# Nanobody replacements at the surface of a bacterial epoxide hydrolase domain

The nanobody covers a methionine-rich surface, formed by helices, strands and connecting loops, on a bacterial limonene-1,2-epoxide hydrolase domain-containing protein. All structures and binding outcomes described here are computed, and none has been measured in an assay.

Target sequence: MTPLETVNAFIQALENRNVDAAVALVSDNCEYDNVPMGKVFGPEAISTMLKPMIEGCSEVAWPVHREAATGNYVFNERTDKFHMPFGWLEIPVTGVWEVIDGKITLWRDYFDMQTYLKQLPSA

Starting nanobody: EVQLVESGGGLVKPGGSLRLSCAASGFTISSYYMAWFRQAPGKEREFVSAIALNGGTYYVDSVKGRFTISRDNAKNSLYLQMNSLRAEDTAVYYCAAGRGFFLTADNLIYWGQGTLVTVSS

Predicted complex (target, then binder):
Amino acid sequence: MTPLETVNAFIQALENRNVDAAVALVSDNCEYDNVPMGKVFGPEAISTMLKPMIEGCSEVAWPVHREAATGNYVFNERTDKFHMPFGWLEIPVTGVWEVIDGKITLWRDYFDMQTYLKQLPSA
Amino acid sequence: EVQLVESGGGLVKPGGSLRLSCAASGFTISSYYMAWFRQAPGKEREFVSAIALNGGTYYVDSVKGRFTISRDNAKNSLYLQMNSLRAEDTAVYYCAAGRGFFLTADNLIYWGQGTLVTVSS
């Protein structure tokens, strides 16, 4: 798979709510960087972070609006949508990815934290 | 066993200040997303503030500029400095911890028992 195909397969796995399939595409030391929130490393830590998010919602849709690839790097602009019990949560995200030997070694997401926080329920 | 123990609540007049503390045991707070929630009588528990793994701090709009979240990793403790308190800040305040960055009640793993803050003229 090309780097672009690898990243889009990762996104598709999350849209299918299959975290195990998604983390099978990351390297042993993959950096997952939610820039406002900080970093975790490797498939186990990434799975621990993703499963509560993904398993807590009934739908995941991450439409990619724009994407580009050069060498091992992939860039995408997307909206990460999660259908939570309280309603839809929609986060505009720009992602920077690195893929080496068919594995994601970097997943860095830039987003506005306040945009996310304003959608949280008062519950 | 994991515990979060809040302290520092009390009765204060409008415009006053309080500092809440949350002592954590059984886990290392620097490895978790740490947050404060509050629950007013008859209302749902709501997000107040969080401190992220990278030290970034976030606030609900109604407390921004008045409340300051901080942590002391050496003491394994979380703090909320509350200034310019208002009647609408009256609530039970809870310390919470989670591994996912979604700061919803359903995604937080550990909760304290709460400390009551009453703002009354």

Numbering is sequential along each chain and follows no antibody scheme. Every replacement is in the binder, and each design is built on and compared with the running best.

## 1. Gly56Asn

Gly56Asn is predicted to improve binding. The CDR2 glycine has no steady contact with the target, whereas asparagine hydrogen-bonds to the backbone of target Pro36. This added anchor on a target loop probably explains the gain, and the design becomes the running best.

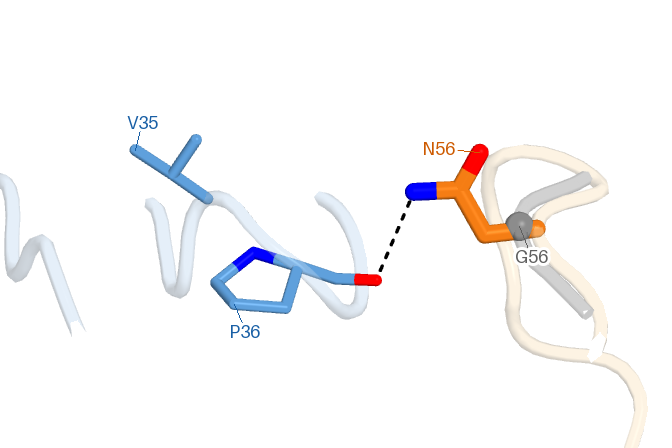
Gly56Asn beside target Val35 and Pro36, with the old side chain in gray, the new one in orange and target residues in blue. Throughout, dashed lines are the polar contacts of just the one model drawn; the description keeps to bonds found in a majority of the models.

## 2. Asn54Ser/Phe101Arg/Phe102Leu

Asn54Ser/Phe101Arg/Phe102Leu is expected to hurt and is set aside. In CDR3, Phe101 lies against target Met37, Met49 and Met53, among others. Arginine forms salt bridges with target Asp80 and Asp109 but approaches the like-charged Arg78, which may offset that attraction. In CDR2, serine lacks asparagine's packing against target Met37 and Gly38, while binder Leu102 keeps phenylalanine's partners. No single replacement can be blamed.

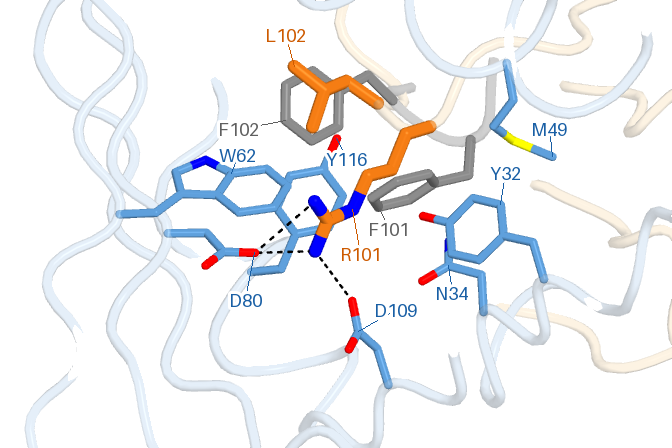
Phe101Arg/Phe102Leu with target Tyr32, Met49, Asp80, Asp109 and Tyr116.

## 3. Arg99Thr/Phe102Leu/Thr104Val

Together, the CDR3 replacements Arg99Thr/Phe102Leu/Thr104Val are expected to help. Threonine stays against target Thr48 and adds a hydrogen bond to its backbone. Leucine retains target Met53, Leu89 and Tyr116 but gives up Phe82 and Met84, and valine offers target Phe86 a fully nonpolar neighbor. The new bond or the better hydrophobic match could be responsible, and all three replacements are carried forward.

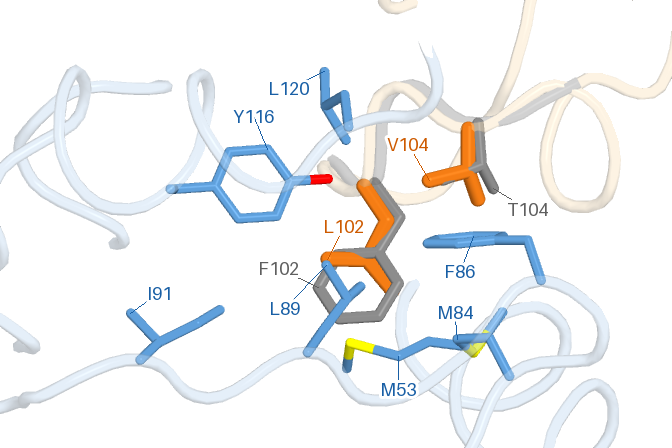
Phe102Leu/Thr104Val among target Met53, Met84, Phe86, Leu89 and Tyr116.

## 4. Asn56Val/Leu103Gln/Asn107Trp

Asn56Val/Leu103Gln/Asn107Trp is predicted to impair binding severely and is dropped. Valine forfeits the hydrogen bond to target Pro36. In CDR3, glutamine loses the backbone bond to target Tyr116 and brings a polar group near Leu117 and Leu120. Tryptophan reaches target Met84 but loses the bond to the Met53 backbone. The combined loss of hydrogen bonds is a plausible cause.

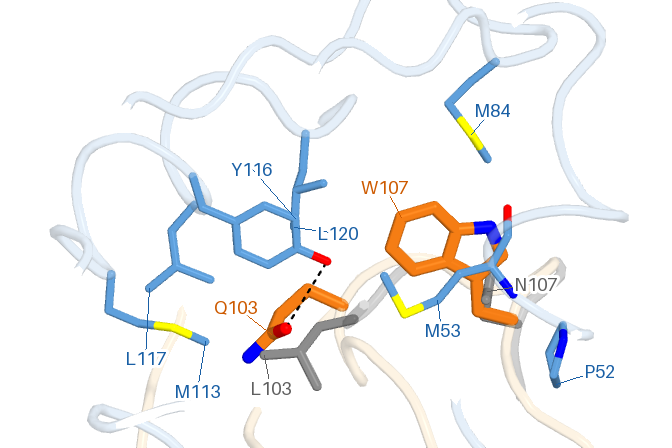
Leu103Gln/Asn107Trp with target Pro52, Met53, Met84, Tyr116 and Leu120.

## 5. Asn54Asp/Thr99Val/Phe101Ser

Asn54Asp/Thr99Val/Phe101Ser is expected to hurt greatly, so the running best stands. The variant cannot be placed reliably on the target, leaving only the old contacts as evidence. Aspartate cannot donate asparagine's side-chain hydrogen bonds near target Val35 and Pro36, valine has no hydroxyl for target Thr48, and serine offers little to target Met37 and Met53. Any of these may contribute.

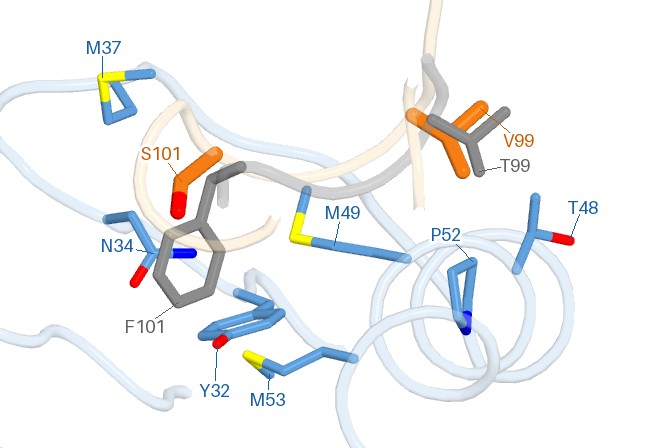
Thr99Val/Phe101Ser, laid onto the earlier design's pose, with target Met37, Thr48, Met49 and Met53.

## 6. Leu103Tyr

Leu103Tyr is predicted to impair binding. Tyrosine preserves the contact with target Met37 and the backbone bond to Tyr116, and also reaches target Met113. However, binder Asn107 loses its bond to the target Met53 backbone, suggesting that the larger ring shifts CDR3. Leucine stays.

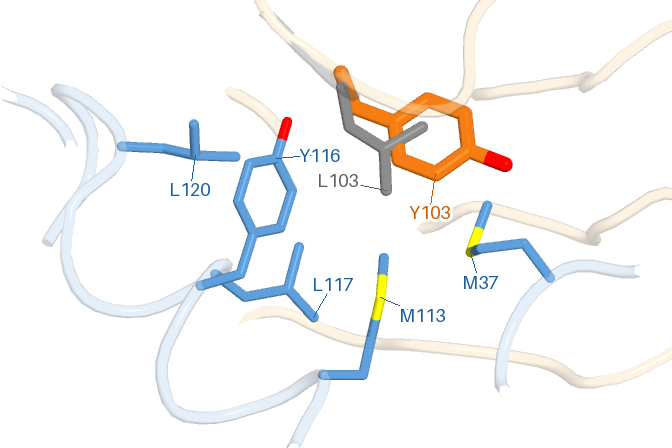
Leu103Tyr beside target Met37, Met113 and Tyr116.

## 7. Leu102Phe/Leu103Asp

The pair Leu102Phe/Leu103Asp is predicted to impair binding sharply and is discarded. Binder residue 102 leaves target Met53, Leu89 and Tyr116 for Met37 and Met113. Aspartate loses the backbone bond to target Tyr116 and rests against Leu120. Since earlier designs accommodate Phe102, a charge on this hydrophobic surface is the likelier cause of the rearrangement, although it is not tested alone.

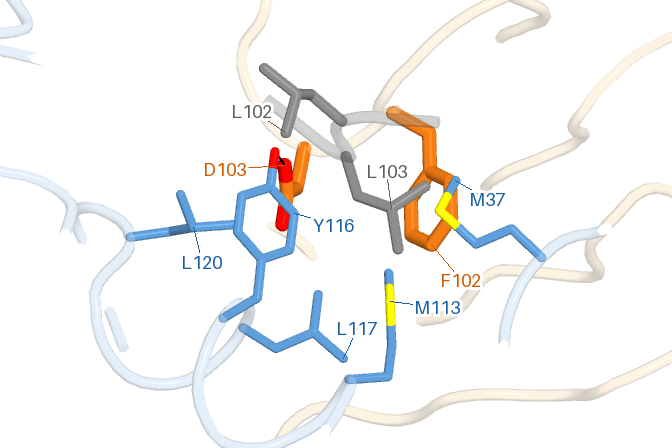
Leu102Phe/Leu103Asp, with the old binder laid onto the new pose, near target Met37, Met113, Tyr116 and Leu120.

## 8. Phe101Pro

With Phe101Pro, predicted binding is about the same. Proline keeps target Met37 and Met53 and exchanges Asn34 for Met49, so an aromatic ring appears dispensable among these methionines. The running best retains phenylalanine.

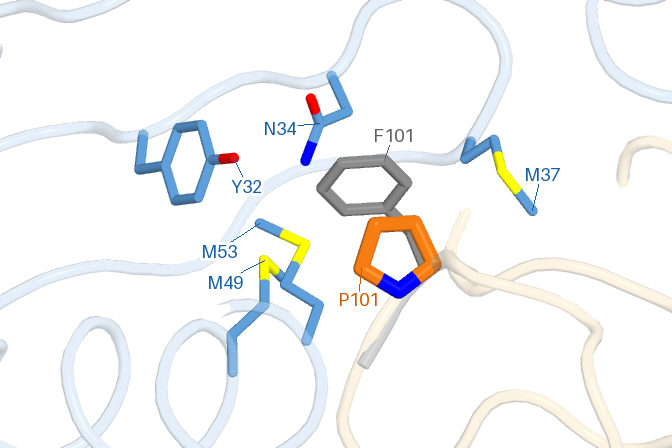
Phe101Pro among target Asn34, Met37, Met49 and Met53.

## 9. Asn56Ile/Leu102Tyr/Asp106Glu

Asn56Ile/Leu102Tyr/Asp106Glu is expected to hurt substantially and is not kept. Isoleucine only grazes target Pro36, and binder positions 54 and 56 both lose their bonds to its backbone. Tyrosine gains target Phe82 but loses Leu89 and Tyr116. Either acid at CDR3 position 106 scarcely reaches target Pro85, making the other two replacements the likelier causes.

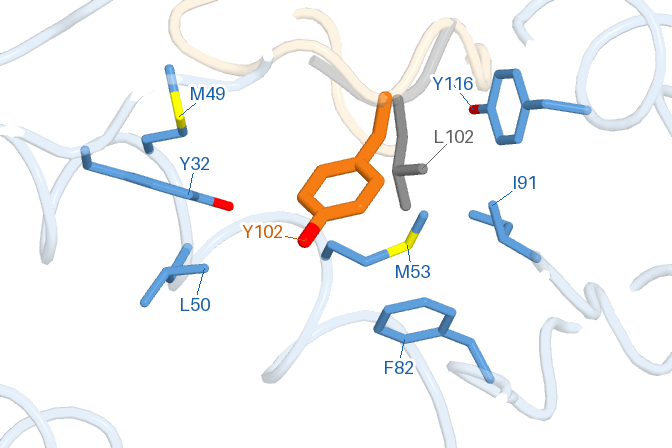
Leu102Tyr with target Met53, Phe82, Ile91 and Tyr116.

## 10. Ser31Thr/Thr99Arg/Phe101Arg

Ser31Thr/Thr99Arg/Phe101Arg is predicted to impair binding, leaving the running best in place. CDR1 position 31 makes no lasting contact in either form. Binder Arg99 loses the bond to the target Thr48 backbone, while Arg101 again pairs with target Asp80 and Asp109 close to Arg78. The missing bond and the cost of burying a charge may both matter.

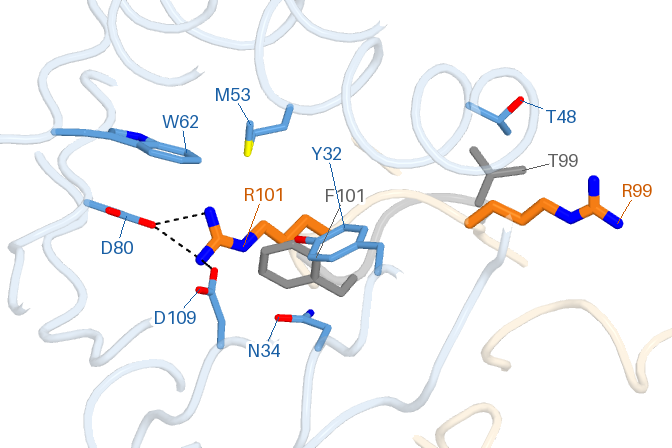
Thr99Arg/Phe101Arg with target Tyr32, Thr48, Trp62, Asp80 and Asp109.

## 11. Leu53Trp/Tyr58Ile/Asp106Met

Combining Leu53Trp/Tyr58Ile/Asp106Met is expected to hurt badly, and none is retained. No dependable pose emerges, so the new contacts are unknown. In the running best, CDR2 Tyr58 bonds to the target Pro36 backbone and spans Pro36, Met37, Met113 and Leu117. Losing that bridge could be costly, but the other replacements cannot be excluded.

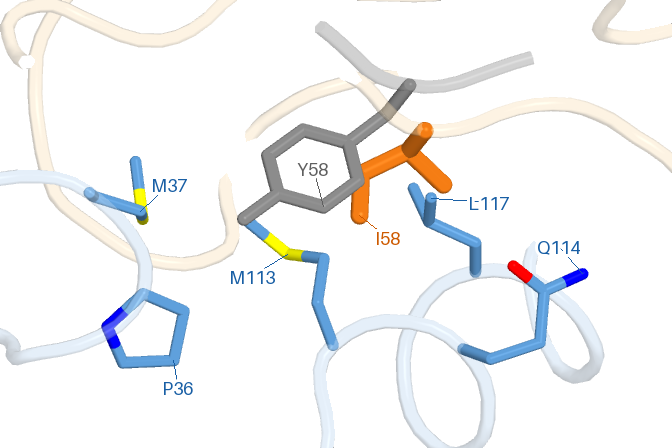
Tyr58Ile with target Pro36, Met37, Met113 and Leu117.

## 12. Leu53Ile

Leu53Ile, in CDR2, is predicted to impair binding, so leucine remains. Both residues make the same backbone-to-backbone hydrogen bond with target Met37, and the contacts do not explain the difference.

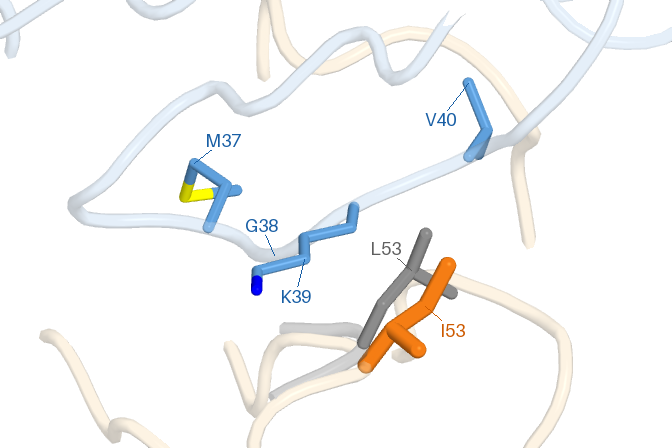
Leu53Ile alongside target Met37, Gly38, Lys39 and Val40.

## 13. Phe101Tyr

Phe101Tyr is expected neither to help nor to hurt appreciably and is not adopted. Tyrosine keeps target Asn34, Met37 and Met53 and adds Met49. Its hydroxyl finds no hydrogen-bond partner on the target, which may be why it behaves much like phenylalanine.

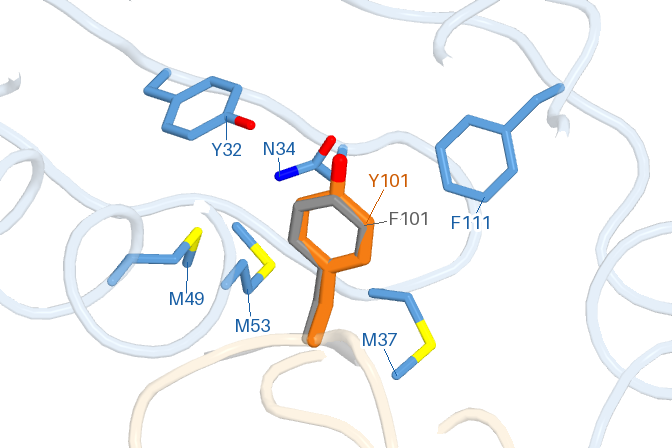
Phe101Tyr among target Asn34, Met37, Met49 and Met53.

## 14. Phe101Pro/Asn107Leu

Phe101Pro/Asn107Leu is predicted to improve binding and becomes the running best. Proline again meets target Met37, Met49 and Met53. Leucine trades contact with target Pro52 and a bond to the Met53 backbone for packing against Met53, Gly56 and Met84. Because proline alone is neutral in design 8, the gain probably comes from leucine's hydrophobic fit, though the two may cooperate.

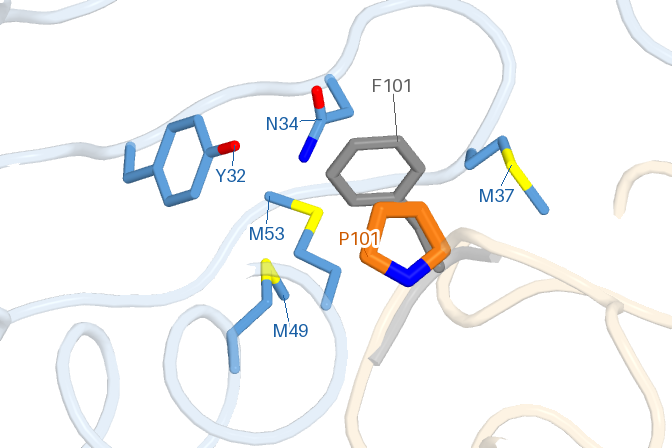
Phe101Pro with target Tyr32, Asn34, Met37, Met49 and Met53.

## 15. Pro101Arg

Pro101Arg is expected to hurt, and proline is kept. Arginine gives up target Met37 and Met49, hydrogen-bonds to Asn34, and forms salt bridges with Asp80 and Asp109 near Arg78. Here the penalty belongs to arginine alone, suggesting that its salt bridges do not repay desolvation, nearby repulsion and lost methionine packing.

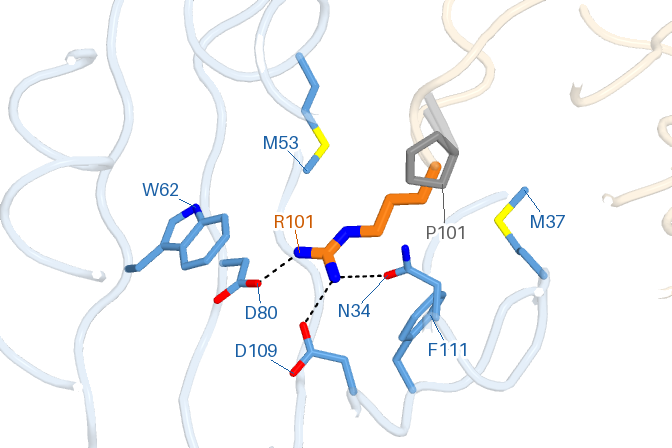
Pro101Arg with target Asn34, Met37, Met53, Asp80 and Asp109.

## The overall best design

Design 14 is the overall best and is predicted to bind far better than the start. It carries Gly56Asn/Arg99Thr/Phe101Pro/Phe102Leu/Thr104Val/Asn107Leu, and its interface is modelled with confidence.

Final sequence: EVQLVESGGGLVKPGGSLRLSCAASGFTISSYYMAWFRQAPGKEREFVSAIALNGNTYYVDSVKGRFTISRDNAKNSLYLQMNSLRAEDTAVYYCAAGTGPLLVADLLIYWGQGTLVTVSS

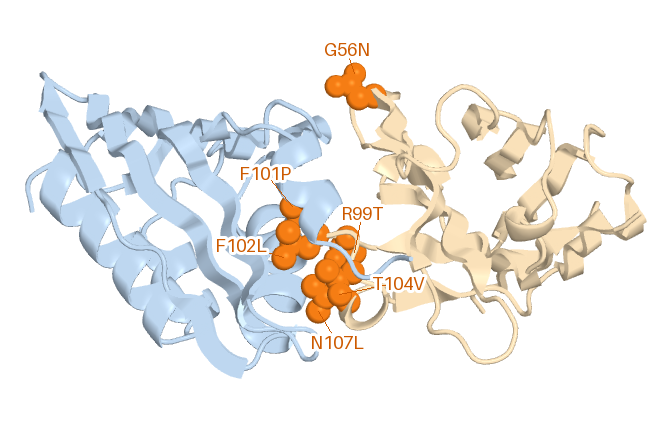
The whole final complex, with the target in pale blue, the binder in pale orange and side chains that differ from the start as orange spheres.

## What the predictions favor

The predictions favor a binder whose CDR2 hydrogen-bonds to the target backbone from Val35 to Met37, using asparagines at positions 54 and 56, tyrosine at 58 and the main chain at 53, where leucine is preferred to isoleucine.

In CDR3, they favor modest nonpolar side chains against the target's methionines and aromatic rings: leucine at 102, 103 and 107 and valine at 104, with threonine at 99 bonding to target Thr48. Binder position 101 accepts proline, phenylalanine or tyrosine. The preferences at 54, 58, 99, 102, 104 and 107 rest on combined replacements and are less certain.

The predictions disfavor arginine at binder position 101 despite its salt bridges, and tyrosine at 103 despite its added contact. Combined designs also argue against polar or charged side chains at 103, and against giving up the hydrogen bonds to target Pro36.